Tuning a minibinder against a Nitrospirota PilZ domain

The surface covered here belongs to a PilZ domain-containing protein from Nitrospirota. It is a face of beta strands bordered by loops, where aromatic and aliphatic side chains lie among several glutamates. A helical minibinder of 92 residues sits across it.

Target sequence: MEKRKSRRIPVRLEAFILTGEKTYMGSIENVSEDGFEYLVESPIMVPEDFHYEKTVEIYFQIPSGEAVHMYCTVKWLSKRSSVDEPLTIGVKIAVPSPKFSGLIQTLDIVSVN

Starting binder sequence: MSLEEELEVFVSALAERDPALAAKVRRRYAEAKAEYARVKNGSEEERIALIHKLILQYLEVSYRTRGNPRLKRLMKRFYLKLFGTGFLSFLQ

The binder's third helix runs from the target loop carrying Glu21, over target Leu18, Phe16 and Tyr59, to the loop carrying target Ser64. The fourth helix lies alongside, reaching target Glu14 and Met25.

Each design below mutates the parent sequence, meaning the best one so far, and is compared with it. All structures and outcomes are computational predictions, and none has been checked in the lab.

1. Leu56→Met, in the binder's third helix, is predicted to be tolerated, with no clear change in affinity. Leucine only grazes target Ala67, whereas methionine rests against it, but binder Ile55 loses contact with target Thr23. These small changes may offset each other, and the parent sequence stays.

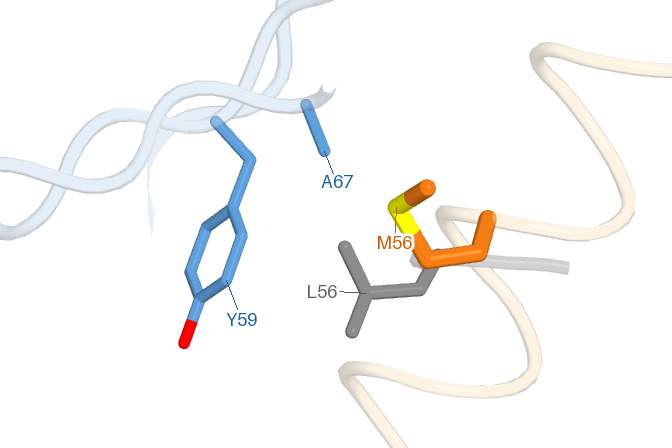
Binder Leu56→Met, with the old side chain in gray, the new one in orange, and target Tyr59 and Ala67 in blue. The close-ups each come from a single predicted structure, whose polar contacts are dashed; the text goes by what most predictions agree on, which may be fewer bonds.

2. Leu59→Arg and Glu60→Phe, neighbors in the third helix, together give a predicted loss. In the parent, Leu59 lies against target Phe16, Phe60 and Gln61, while Glu60 hardly reaches Gln61. The variant cannot be placed reliably on the target. Putting a charge among aromatic rings may be costly, but either mutation could be responsible, and neither is kept.

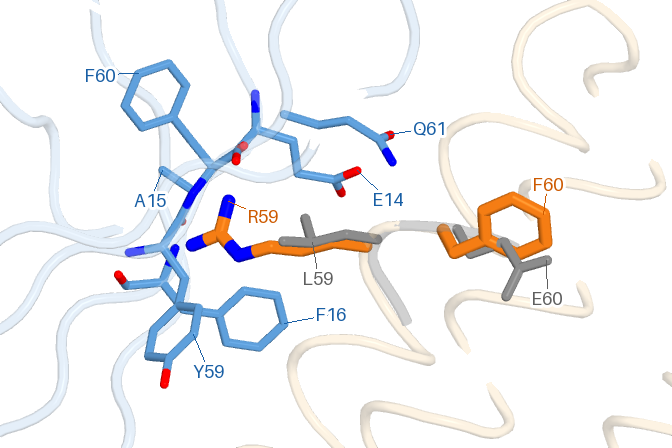
Leu59→Arg and Glu60→Phe, overlaid on the earlier design's pose, with target Phe16, Tyr59, Phe60 and Gln61.

3. With His52→Arg in the third helix, predicted affinity rises. Histidine contacts and hydrogen-bonds to target Tyr59. Arginine does the same, while also reaching target Leu18 and forming a salt bridge with target Glu57. The added contacts may help, though the gain could also come from removing a rigid ring. This design becomes the parent sequence.

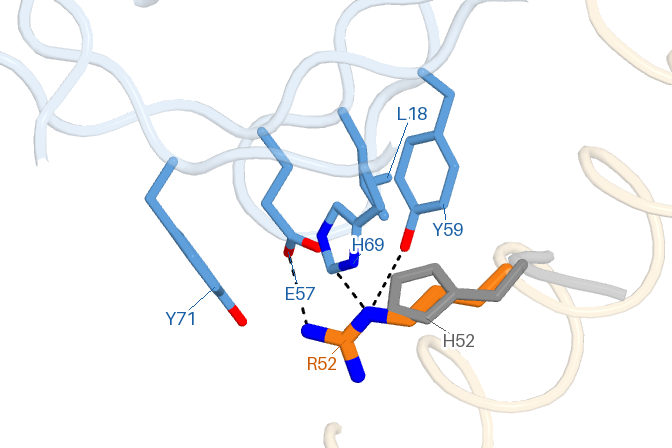
His52→Arg, with target Leu18, Glu57 and Tyr59.

4. Glu44→Leu, early in the third helix, underperforms in silico. The binder's glutamate sits close to target Glu21, so removing a like charge looks attractive on paper, and leucine still touches that residue. Elsewhere, binder Leu56 leaves target Tyr59 and binder Lys76 pairs with target Glu41. The contacts do not clearly explain the loss, and Glu44 stays.

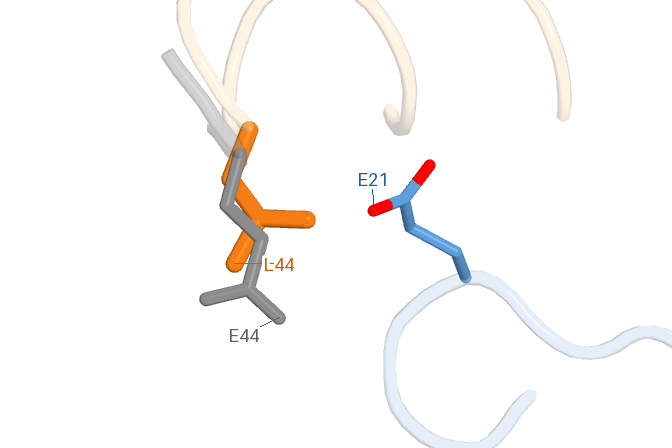
Glu44→Leu beside target Glu21.

5. Leu59→Tyr leaves predicted affinity about level. The new ring preserves leucine's contacts with target Phe16, Tyr59, Phe60 and Gln61 and adds a hydrogen bond to the backbone of target Tyr59. Meanwhile, binder Ser62 loses its hydrogen bond to target Glu14. There seems to be room for a larger side chain but no net reward, so the parent keeps leucine.

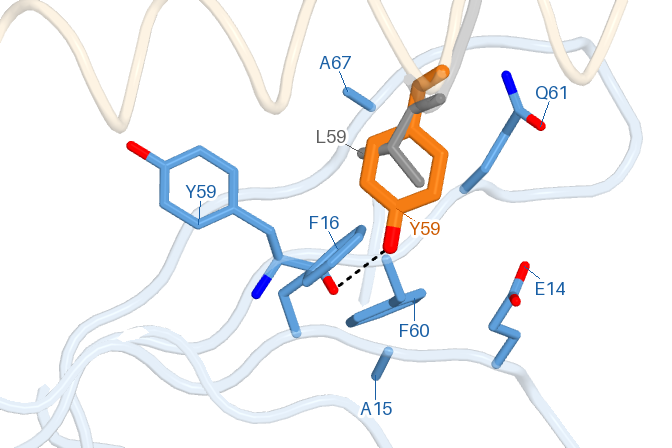
Binder Leu59→Tyr among target Phe16, Tyr59, Phe60 and Gln61.

6. Arg52→Tyr is predicted to be severely damaging and is dropped. Arginine engages target Leu18, Glu57 and Tyr59, whereas the tyrosine variant has no dependable binding pose to inspect. One plausible reading is that a bulky, stiff ring fits poorly here.

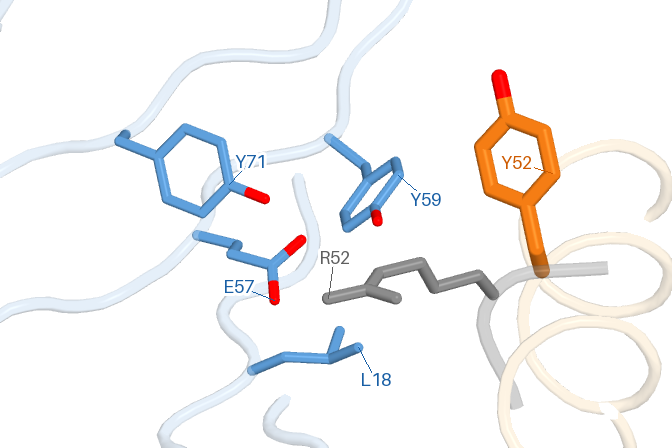
Arg52→Tyr, with target Leu18, Glu57, Tyr59 and Tyr71.

7. Arg52→Val performs about as well as the parent in silico. Valine touches only target Tyr59, giving up the hydrogen bond, the Glu57 salt bridge and the Leu18 contact, and binder Leu56 also slips off target Tyr59. That so much can go unpunished suggests the salt bridge is dispensable. Arg52 remains in the parent.

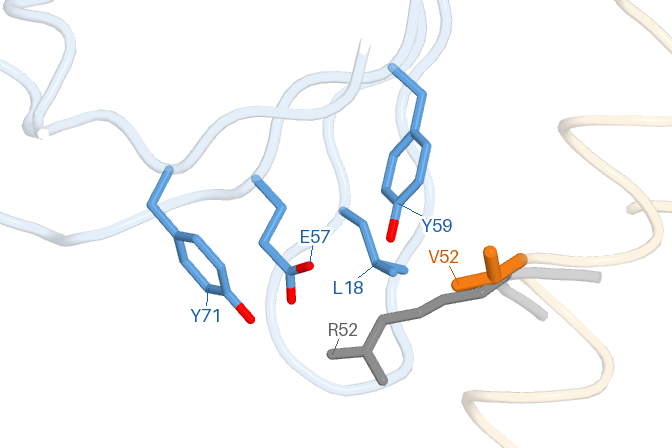
Arg52→Val, with target Leu18, Glu57, Tyr59 and Tyr71.

8. Arg47→Lys, in the third helix, brings a large predicted loss. Arginine lies against target Glu21 and forms a salt bridge with it, while lysine scarcely reaches it. Binder Ile48 and Ile51 also lose their contacts with that loop. Positive charge alone appears insufficient, perhaps because arginine's longer reach and broad guanidinium group hold this end of the helix in place. Arginine is retained.

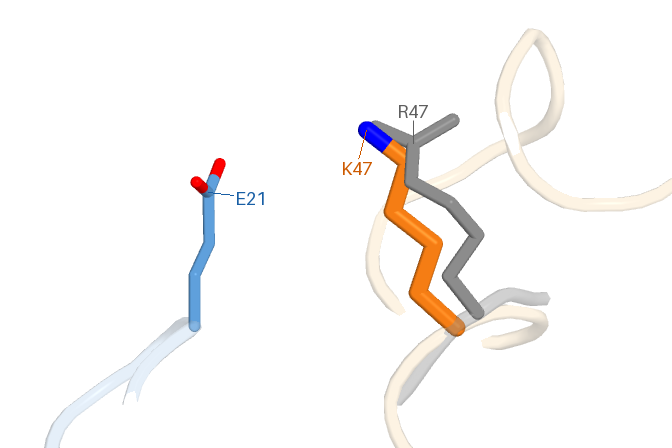
Arg47→Lys beside target Glu21.

9. When Ile51→Lys and Leu59→Trp are combined in the third helix, predicted affinity falls steeply. Lysine trades isoleucine's packing against target Leu18 and Glu21 for hydrogen bonds to target Thr23 and the Glu21 backbone. Tryptophan adds contact with target Ala67, but the backbone hydrogen bond to target Gln61 disappears. Binder Glu44 and Ile48 leave the Glu21 loop as the fourth helix gains contacts, suggesting a shifted binder. The blame cannot be divided, and both mutations are discarded.

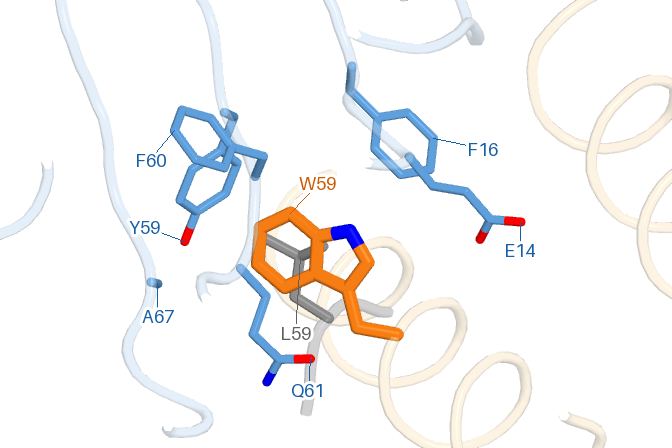
Leu59→Trp, with target Phe16, Tyr59, Phe60, Gln61 and Ala67.

10. Leu80→Gln in the fourth helix, together with Phe87→Asn in the following loop, outperforms the parent in silico. Glutamine rests on target Met25 just as leucine does. Phe87 has no stable partner on the target, and asparagine only brushes target Lys22. These contacts offer little explanation, and neither mutation can be credited alone. Both pass into the parent sequence.

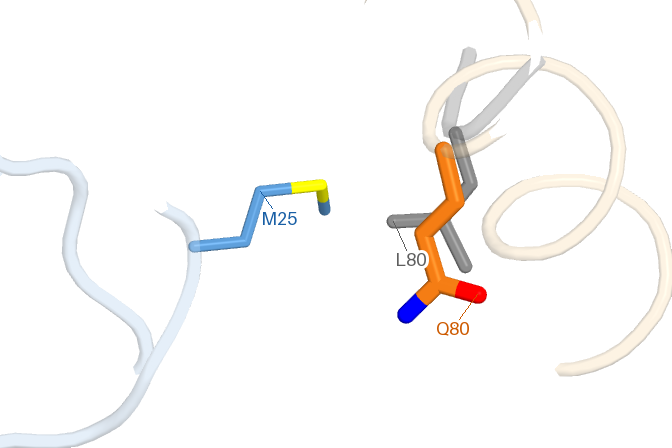
Leu80→Gln beside target Met25.

11. For Gly86→Trp, in that same binder loop, predicted affinity is far lower. Glycine skims target Glu21, Lys22 and Thr23, while tryptophan finds no lasting contact. Binder Ser89 gains a hydrogen bond to the target Thr23 backbone, but binder Ile55 and Thr85 part from target Leu18 and Met45, respectively. The loop probably has to rearrange around the bulk, and glycine stays.

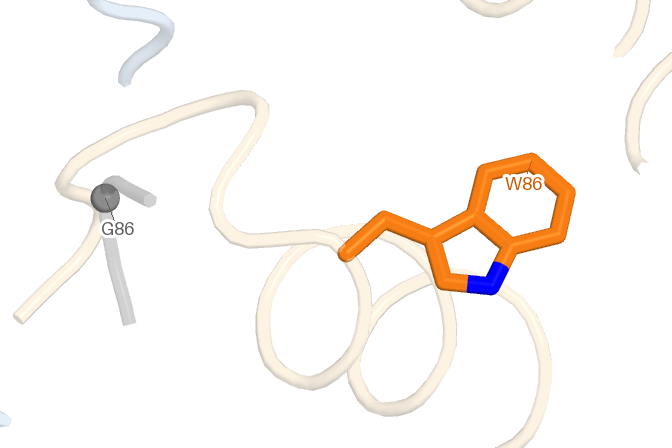
Gly86→Trp, with the old binder overlaid on the new pose and no target residue near enough to draw.

12. Arg52→Gln is predicted to be neutral. Glutamine keeps a hydrogen bond to target Tyr59 and touches target Leu18, without the salt bridge to Glu57. Arginine, valine and glutamine thus fare similarly, while histidine and tyrosine fare worse, which suggests that avoiding a ring matters more here than charge. The parent is unchanged.

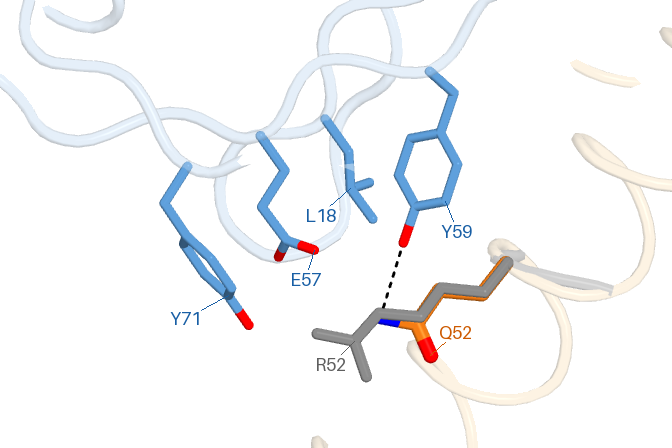
Arg52→Gln, with target Leu18, Glu57, Tyr59 and Tyr71.

13. Arg47→Glu lowers predicted affinity. The salt bridge to target Glu21 vanishes, the new glutamate makes no consistent contact, and binder Glu44 and Ile48 also lose touch with Glu21. Charge repulsion may contribute, but since lysine also loses here, the common cause is probably the missing arginine contact. The mutation is set aside.

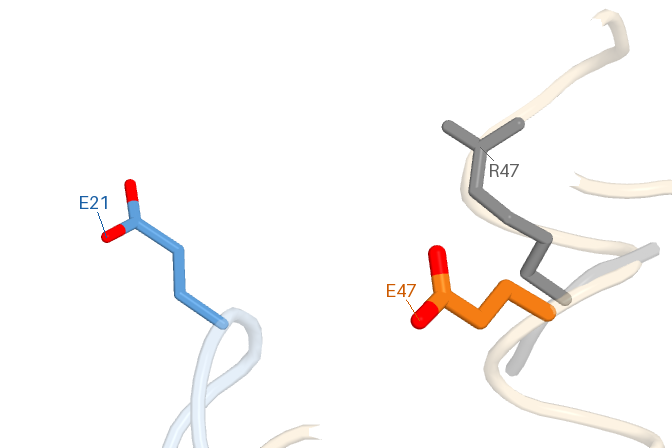
Arg47→Glu, with target Glu21.

14. Ile51→Gln yields a predicted gain. Isoleucine offers only packing, against target Leu18 and Glu21. Glutamine keeps the Leu18 contact and hydrogen-bonds to target Thr23 and the Glu21 backbone. Some nearby packing is lost, but an amide on a flexible stem seems well suited to this border between nonpolar and polar surface. Gln51 joins the parent sequence.

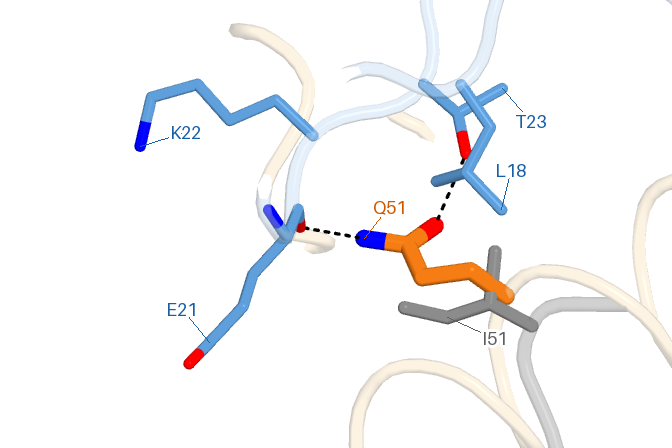
Ile51→Gln, with target Leu18, Glu21, Lys22 and Thr23.

15. Gln51→Asp is predicted to be damaging. Aspartate retains the hydrogen bond to target Thr23 but reaches neither Leu18 nor the Glu21 backbone, and the salt bridge from binder Arg47 to Glu21 breaks. A shorter, negative side chain that cannot donate a hydrogen bond is probably a poor match for this acidic loop. Glutamine is kept.

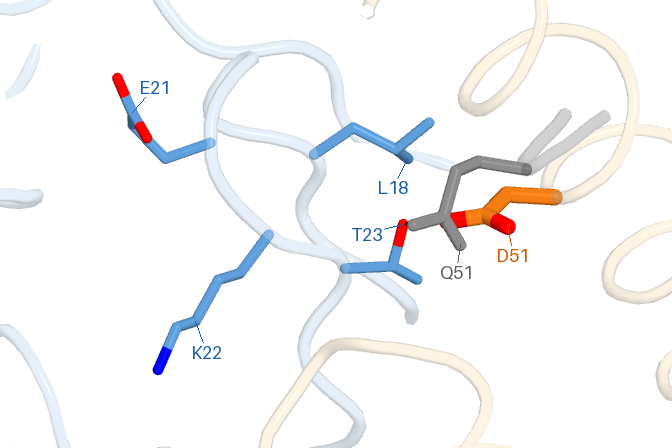
Gln51→Asp, with target Leu18, Glu21, Lys22 and Thr23.

16. Glu60→Asp in the third helix and Lys76→Tyr in the fourth together make little difference to predicted affinity. Either acid at position 60 only grazes target Gln61. Lys76, which pairs with target Glu41 in this parent, gives way to a tyrosine that hydrogen-bonds to Glu41 and leans on target Met25. This may be an even trade, and neither mutation is carried forward.

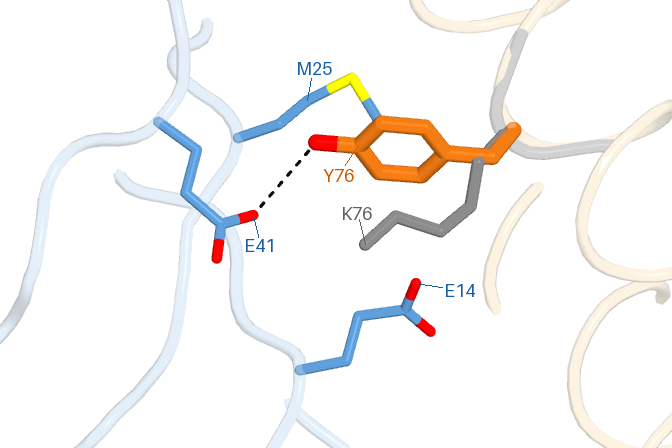
Lys76→Tyr, with target Glu14, Met25 and Glu41.

17. Gly84→Glu, at the end of the fourth helix, is predicted to be advantageous. Glycine has no regular target contact, and glutamate only just meets target Pro43 and Ile44. Binder Lys76 gains a salt bridge to target Glu14, while binder Ser62 loses its bond to Glu14 and binder Tyr58 leaves target Met25. No contact clearly explains the gain, though replacing glycine may steady the helix. This design becomes the parent sequence.

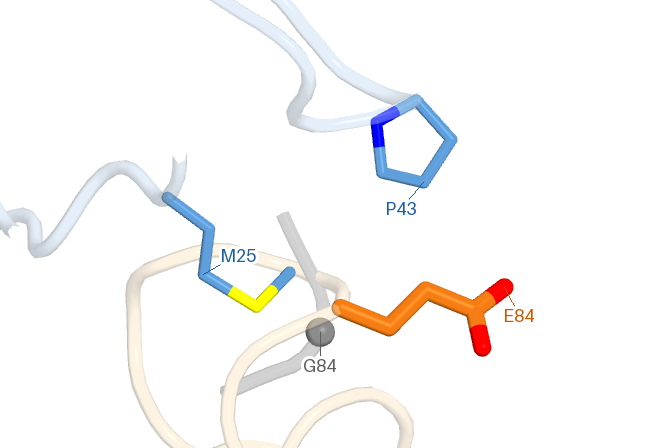
Gly84→Glu, with target Met25 and Pro43.

18. With Leu59→Met, predicted affinity is essentially unchanged. Methionine keeps leucine's contacts with target Phe60 and Gln61 and extends to target Tyr59 and Ala67. Elsewhere, gains such as a salt bridge from binder Lys72 to target Glu14 come with losses, including the backbone hydrogen bond between binder Gly86 and target Thr23. The changes appear to balance, and leucine stays.

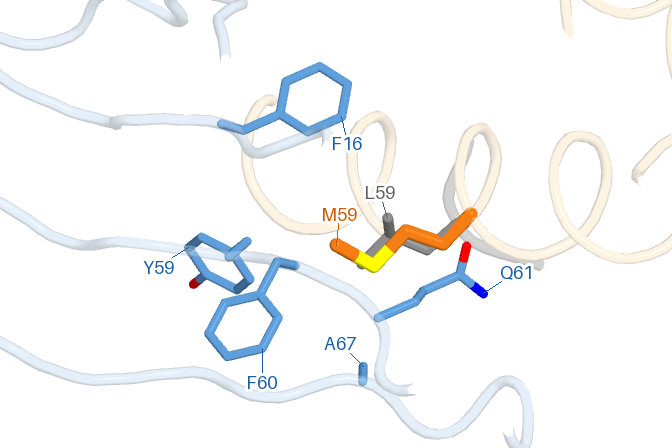
Leu59→Met, with target Phe16, Tyr59, Phe60, Gln61 and Ala67.

The best sequence overall is design 17, which carries His52→Arg, Leu80→Gln, Phe87→Asn, Ile51→Gln and Gly84→Glu. It far outperforms the starting binder in silico, and its interface is modelled with confidence.

Final binder sequence: MSLEEELEVFVSALAERDPALAAKVRRRYAEAKAEYARVKNGSEEERIALQRKLILQYLEVSYRTRGNPRLKRLMKRFYQKLFETGNLSFLQ

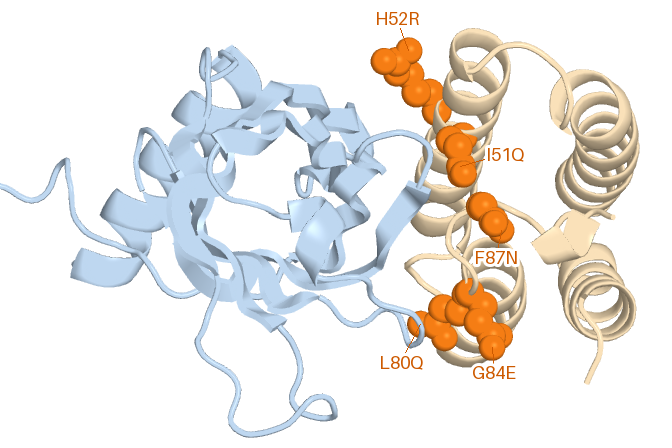
The final complex, with the target in pale blue, the binder in pale orange, and side chains that differ from the start as orange spheres.

Against this target, the predictions favor a helix that lays nonpolar side chains across the strands and holds on to the Glu21 loop. Binder Ile55, Tyr58 and Phe83 cover target Phe16, while binder Tyr58 and Lys76 engage target Glu14 and binder Tyr63 meets the Ser64 loop. Of these, only Lys76 is varied here. Binder position 59 accepts leucine, methionine or tyrosine, whereas arginine and tryptophan appear there only in double mutants with predicted losses.

At the target's Glu21 loop, the predictions favor arginine at binder position 47, glutamine at 51 for combined packing and hydrogen bonding, and glutamate over leucine at 44. Position 52 does well with arginine, glutamine or valine. Toward the rim, they favor Glu84 and the pair Gln80 and Asn87. The choices to avoid are aromatic rings at 52, lysine or glutamate at 47, aspartate at 51, and a bulky replacement for Gly86, whose backbone bonds to target Thr23 in the final model.